Fitting a nanobody to methylglyoxal synthase

How do you grip a protein surface where acidic side chains lie beside oily ones? A carboxylate needs polar partners to replace the water it loses, while a hydrophobic patch needs a matching shape. That is the problem this site on methylglyoxal synthase, from Pseudomonadota, poses for a nanobody. Every structure here is a computed model, and every binding outcome a prediction drawn from such models.

Here is the target: MTQRPRIALIAHDEKKDDMVAFVRQHEQALSRFDIVATGTTGGLVREACPNLAITCVKSGPLGGDQQIGAMIAEGAVEALIFFIDPLSPLPHDVDVKALTRLGSVYDIPMALNRATAEKLVD

And here is the starting nanobody: EVQLLESGGGEVQPGGSLRLSCAASGFTFSSSRLHWYRQAPGKQREWVSTINPGGGPNYAESVKGRFTISRDNAKNTLYLQMSSLRAEDTAVYYCARRRRFSILKFVWGQGTLVTVKP

Numbering runs sequentially along each chain, with no antibody scheme. At the start, binder Arg33 in CDR1, Thr50 in CDR2 and Arg98 in CDR3 converge on target Glu78, while binder Ile103 and Leu104 lie against target Phe33 and Val121. Each round edits the running best and is compared with it.

We begin in CDR3 with p.Phe101Met, where the phenylalanine only grazes target Lys119 and Leu120. Predicted affinity is maintained, and the running best stands. Methionine settles against Leu120, apparently adding too little to matter.

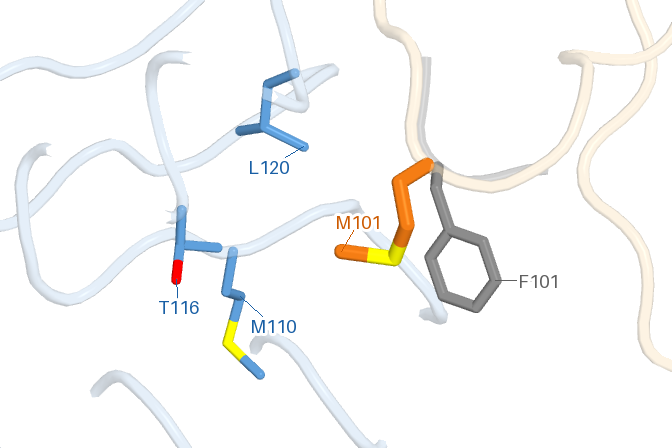
The edit p.Phe101Met, old side chain in gray and new in orange, with target Met110, Thr116 and Leu120 in blue. The close-ups each come from a single predicted structure, whose polar contacts are dashed; only those that persist from model to model count as bonds in the text.

Round two is p.Gly56Asn in CDR2, where glycine just reaches target Glu74. With the edit in place, predicted binding rises, and we carry it forward. Asparagine brushes target Ala73, Glu74, Gly75 and Tyr106. Binder Thr50 closes on target Glu78, while binder Arg33 and Asn58 ease off target Ile108 and Ala76. These mixed shifts don't clearly explain the gain.

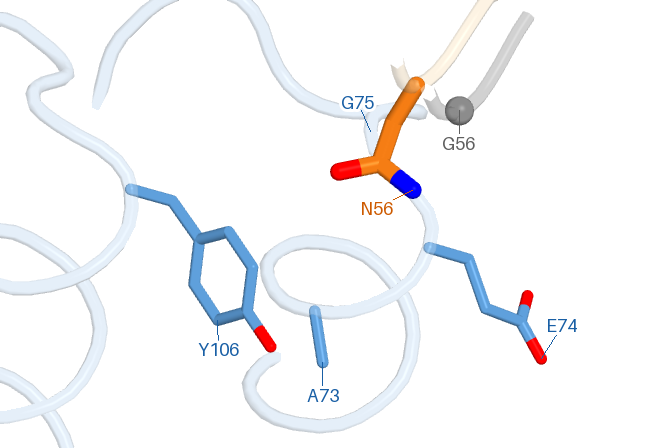
The edit p.Gly56Asn with target Ala73, Glu74, Gly75 and Tyr106.

Round three pairs p.Arg33Gln with p.Thr50Arg. In the current model Arg33 only skims target Glu78 and its surroundings, while Thr50 presses against that glutamate and hydrogen-bonds to it. The expected effect on affinity is strongly detrimental. Arg50 forms a salt bridge with Glu78 and bonds to the backbone of target Gly75, Gln33 makes little contact, and binder Glu61 loses its backbone bond to target Thr2. The longer arginine may shift the whole binder, but we can't separate the edits.

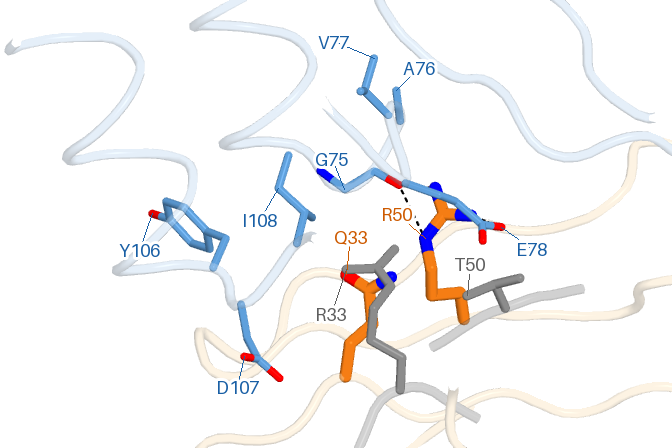
The edits p.Thr50Arg and p.Arg33Gln with target Gly75, Glu78 and Ile108.

Round four combines p.Phe101Gly and p.Ile103Leu. Phe101 is marginal, whereas Ile103 rests on target Phe33, Pro109, Leu120 and Val121, with a backbone hydrogen bond to Leu120. This variant looks like a better binder in the prediction, so both edits stay. Leucine keeps that bond and trades Val121 for target Ala79, while glycine hardly touches the target. Leucine may suit the patch better, or glycine may relax the loop; neither is tested alone.

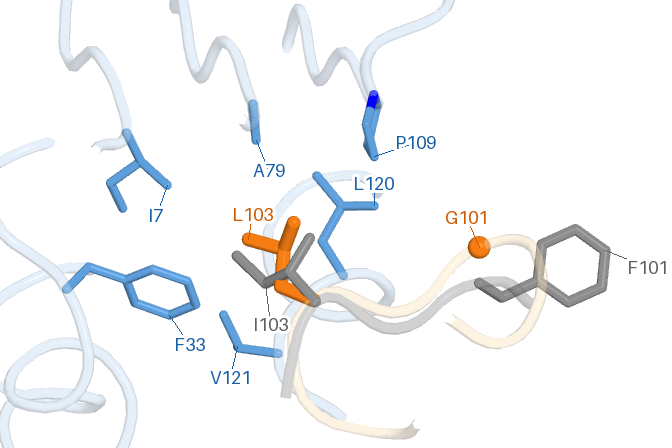
The edits p.Ile103Leu and p.Phe101Gly with target Phe33, Ala79, Pro109 and Leu120.

Next comes p.Asn52Phe in CDR2. The asparagine lightly touches target Ile72, Ala73, Gly75 and Tyr106. Predicted affinity worsens sharply. The model cannot place this variant reliably, so crowding by the ring is only a guess.

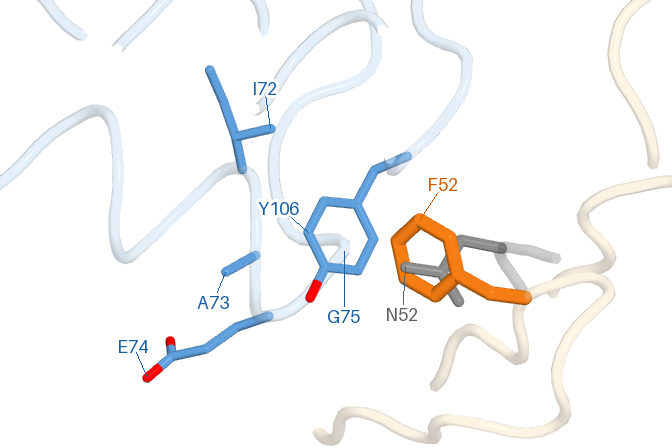
The edit p.Asn52Phe with target Ile72, Ala73, Gly75 and Tyr106.

Round six, p.Ser102Thr, changes a CDR3 serine that skims target Leu120 and Asp122. With threonine in place, computed binding falls steeply. It grazes target Arg32 and Asp122, and binder Thr50 loses its hydrogen bond to target Glu78. Perhaps branching so near the backbone reshapes the loop and disturbs how the binder sits.

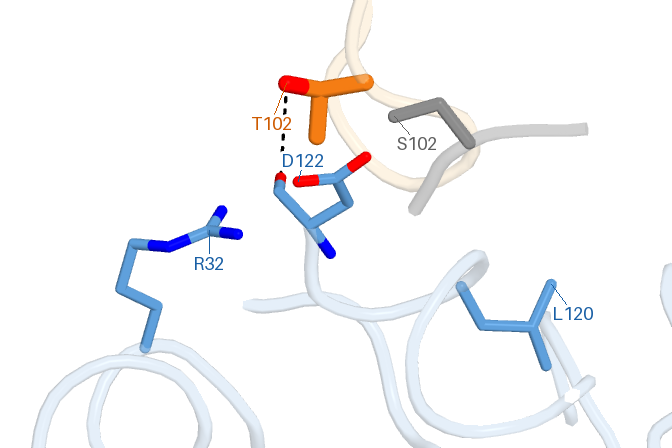
The edit p.Ser102Thr with target Arg32, Leu120 and Asp122.

Round seven is p.Lys105Gln, at a CDR3 lysine in faint contact with target Asp122. No effect on affinity is expected, and we keep lysine. Glutamine's contact is equally faint, suggesting that the opposite charges contribute little here.

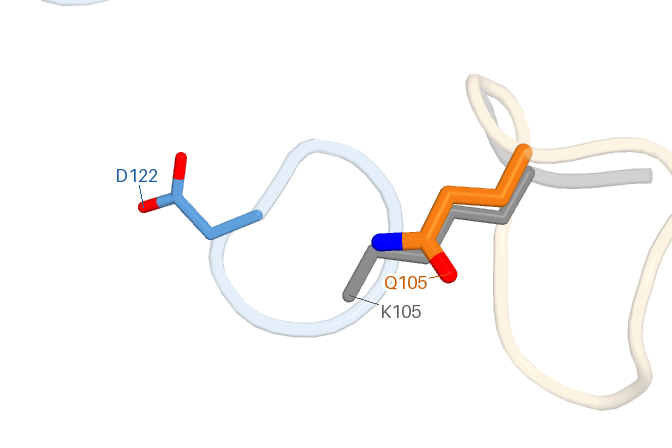
The edit p.Lys105Gln with target Asp122.

Back in CDR2, p.Pro53Asn replaces a proline that just meets target Tyr106. The variant is predicted to bind better, and becomes the running best. Asparagine lies against Tyr106 and hydrogen-bonds to the backbone of target Val105. Proline has no donor for such a bond, which plausibly explains the gain. Elsewhere, binder Arg100 gains a salt bridge to target Asp107, and binder Arg33 loses a bond to the Tyr106 backbone.

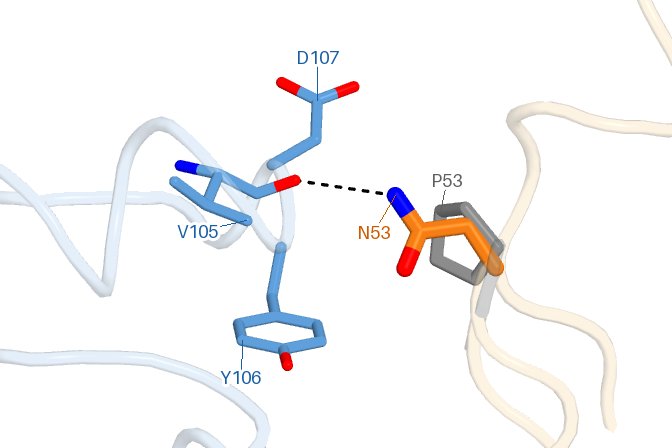
The edit p.Pro53Asn with target Val105, Tyr106 and Asp107.

Round nine, p.Arg100Pro, replaces the CDR3 arginine now paired with target Asp107. Modelled affinity is maintained, and the running best is unchanged. Proline makes no lasting target contact, so the salt bridge seems dispensable, perhaps because water satisfies those charges about as well.

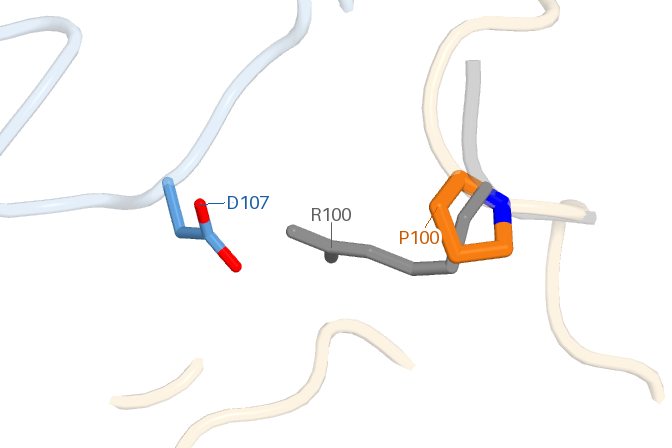
The edit p.Arg100Pro with target Asp107.

Round ten is p.Leu104Trp, where the leucine nestles against target Ala29, Phe33 and Val121. With tryptophan in place, predicted binding falls. The ring keeps those partners and adds target Arg32, but binder Leu103 loses its hold on target Ala79. The extra bulk probably unsettles its neighbor.

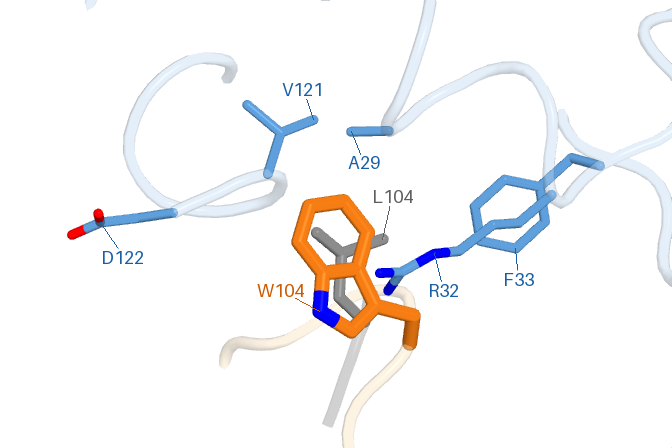
The edit p.Leu104Trp with target Ala29, Arg32, Phe33 and Val121.

Round eleven, p.Leu104Gly, changes the same leucine on the same patch. The computed effect on affinity is detrimental. Glycine merely brushes target Arg32, and the likely cost is the hydrophobic surface left uncovered.

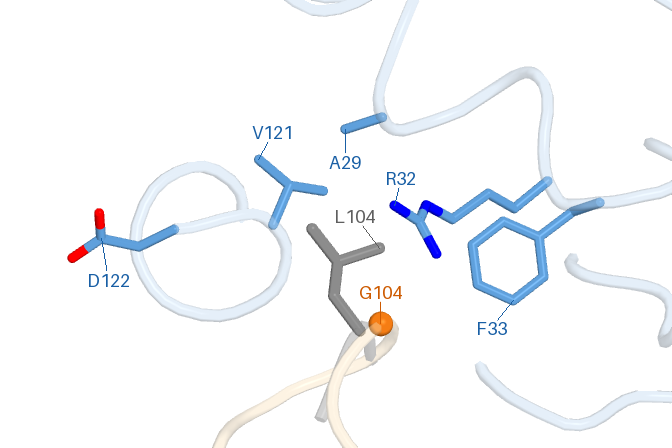
The edit p.Leu104Gly with target Ala29, Arg32, Phe33 and Val121.

Round twelve joins p.His35Tyr to p.Leu104Val. His35, in CDR1, scarcely reaches target Glu78, and Leu104 has its usual hydrophobic partners. In the model, this variant looks like a worse binder than the running best. Tyrosine leans on Glu78 and hydrogen-bonds to it. Valine keeps target Val121 and contacts target Arg32, bonding to it through the binder backbone, but loses target Ala29 and Phe33. Valine may be too short, though tyrosine could share the blame.

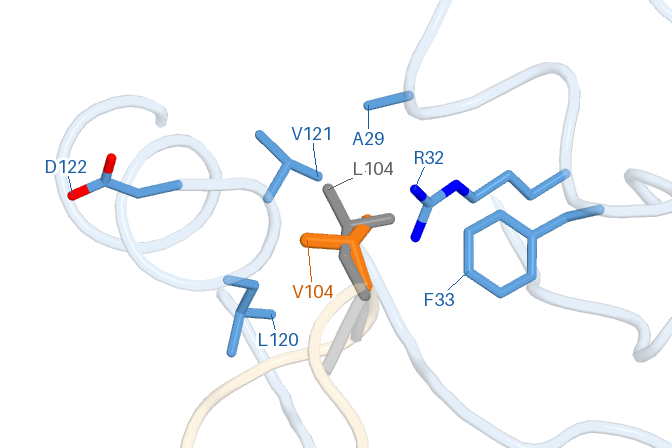
The edit p.Leu104Val with target Ala29, Arg32, Phe33 and Val121.

Now take p.Ser31Gly with p.Leu104Gly. Ser31, in CDR1, grazes target Asp107, while Leu104 covers the patch around target Phe33. Predicted affinity worsens. Gly31 still grazes Asp107, and Gly104 only skims target Arg32. Since p.Leu104Gly alone fares similarly, the missing leucine is probably explanation enough.

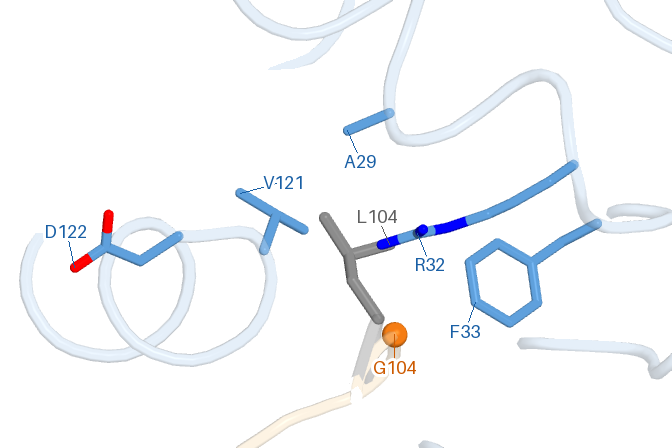
The edit p.Leu104Gly beside target Ala29, Arg32, Phe33 and Val121.

Round fourteen brings p.Asn56Lys and p.Arg100Tyr. Asn56 now rests against target Glu74, and Arg100 pairs with target Asp107. With both edits in place, modelled binding falls. Lysine adds a salt bridge to Glu74, while tyrosine finds no steady partner. The tolerance for proline at position 100 casts some suspicion on lysine, but neither edit is isolated.

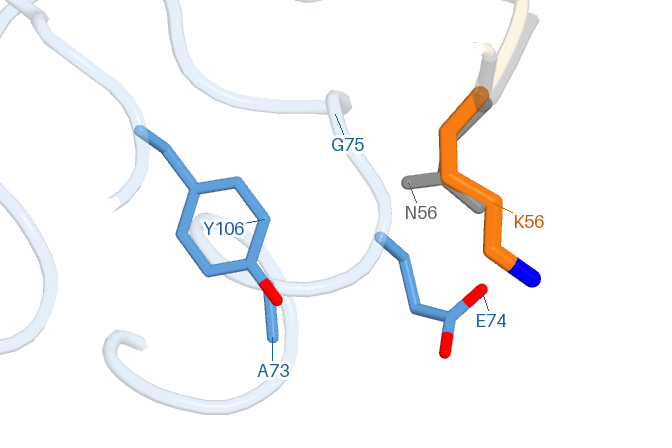
The edit p.Asn56Lys with target Ala73, Glu74, Gly75 and Tyr106.

Round fifteen couples p.Asn52Phe with p.Arg98His. Asn52 sits lightly by target Gly75 and Tyr106, and Arg98 forms a salt bridge with target Glu78. The predicted effect is severely detrimental. No trustworthy arrangement emerges, so contacts offer no explanation. Phenylalanine alone is already very costly in an earlier design, which leaves histidine's share unknown.

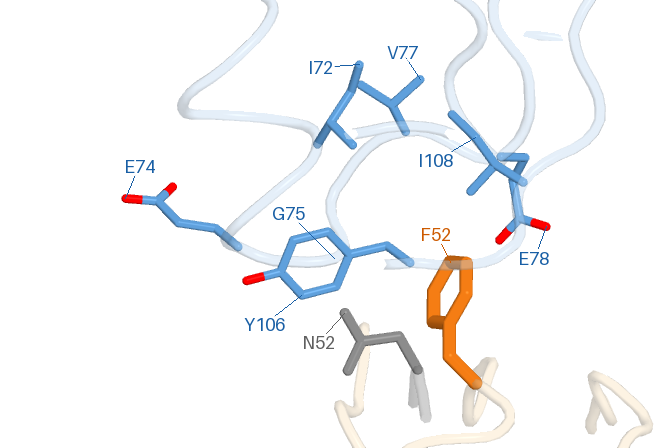
The edit p.Asn52Phe with target Gly75, Val77, Glu78 and Tyr106.

Round sixteen, p.Arg100Ala, returns to the arginine that pairs with target Asp107. The variant is predicted to bind neither better nor worse than the running best, so arginine stays. Alanine has no stable target contact, and binder Thr50 draws closer to target Glu78. Again, this salt bridge appears optional.

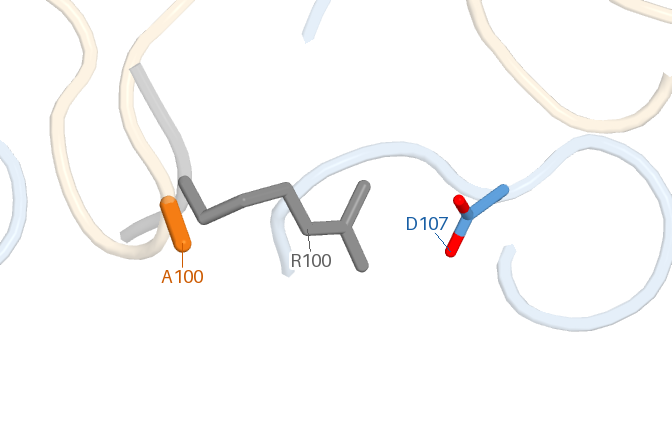
The edit p.Arg100Ala with target Asp107.

Round seventeen applies p.Asn52Phe alone, now beside binder Asn53. Asn52 still skims target Ile72, Ala73, Gly75 and Tyr106. Computed affinity worsens greatly. This time the ring lodges against target Gly75, Val77, Glu78 and Ile108. Binder Arg33 gains a bond to the backbone of target Asp107, but binder Asn53 comes off Tyr106 and binder Arg100 loses its salt bridge. The ring probably displaces its neighbor and crowds a charged site.

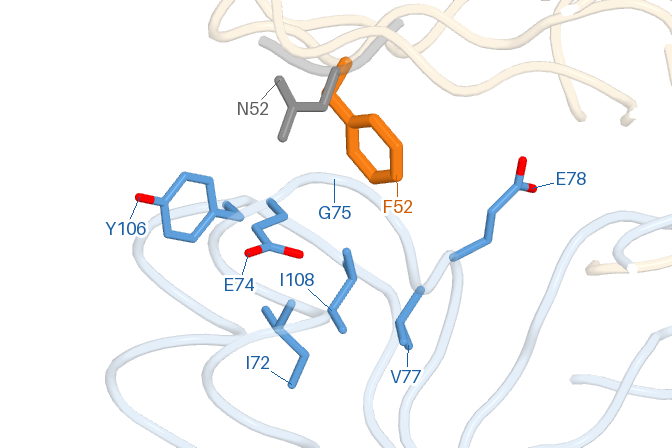
The edit p.Asn52Phe with target Gly75, Val77, Glu78 and Ile108.

Round eighteen, p.Asn56Gly, restores the original residue where asparagine leans on target Glu74. With glycine in place, predicted binding stays level, and we retain asparagine. Glycine only brushes target Glu74 and Gly75. Asparagine's earlier advantage may depend on the surrounding sequence, which has since changed.

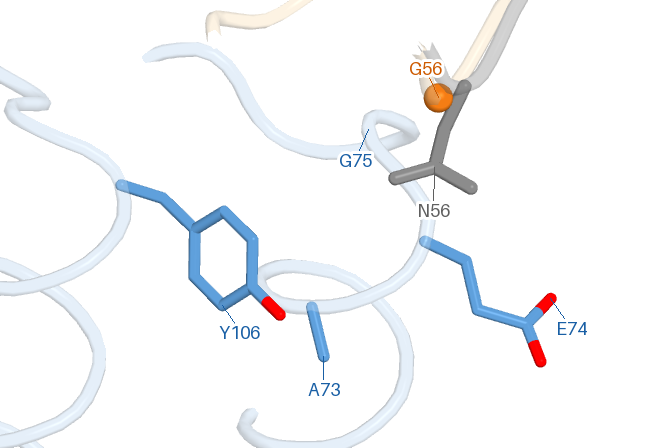
The edit p.Asn56Gly with target Ala73, Glu74, Gly75 and Tyr106.

The overall best is therefore the design from round eight, carrying p.Pro53Asn, p.Gly56Asn, p.Phe101Gly and p.Ile103Leu. It is predicted to bind far better than the start, with a confidently modelled interface.

Here is its sequence: EVQLLESGGGEVQPGGSLRLSCAASGFTFSSSRLHWYRQAPGKQREWVSTINNGGNPNYAESVKGRFTISRDNAKNTLYLQMSSLRAEDTAVYYCARRRRGSLLKFVWGQGTLVTVKP

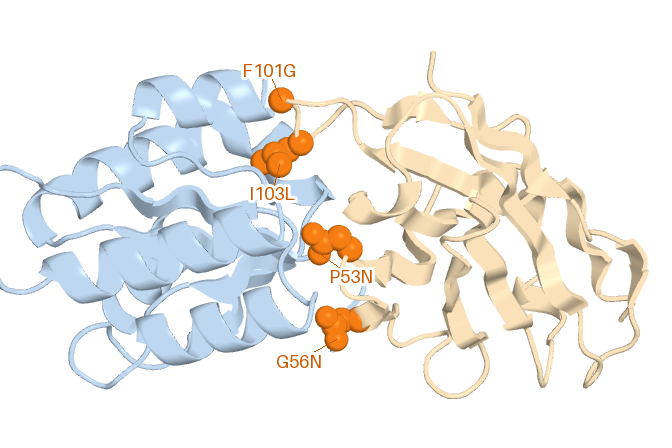
The whole final complex, target in pale blue and binder in pale orange, with side chains that differ from the start as orange spheres.

So what does this target want? The predictions favor a polar cluster around target Glu78, supplied by binder Arg33, Thr50 and Arg98. On the hydrophobic patch around target Phe33, they favor medium-sized aliphatic side chains: binder Leu103, with its backbone bond to target Leu120, and binder Leu104, where both tryptophan and glycine do worse. They also favor asparagine at binder position 53, meeting target Tyr106 and the Val105 backbone. The binder's framework residues Trp47 and Glu61 hold the target's N-terminus in the model, though no edit tests them.

Binder positions 100, 101 and 105 look more forgiving, and position 56 ultimately accepts asparagine or glycine. Above all, the predictions favor keeping binder Asn52 and Ser102, small polar residues with only light contacts, and avoiding phenylalanine at the first and threonine at the second. They give little reason to chase extra salt bridges, since this site appears to reward fit more than added contact.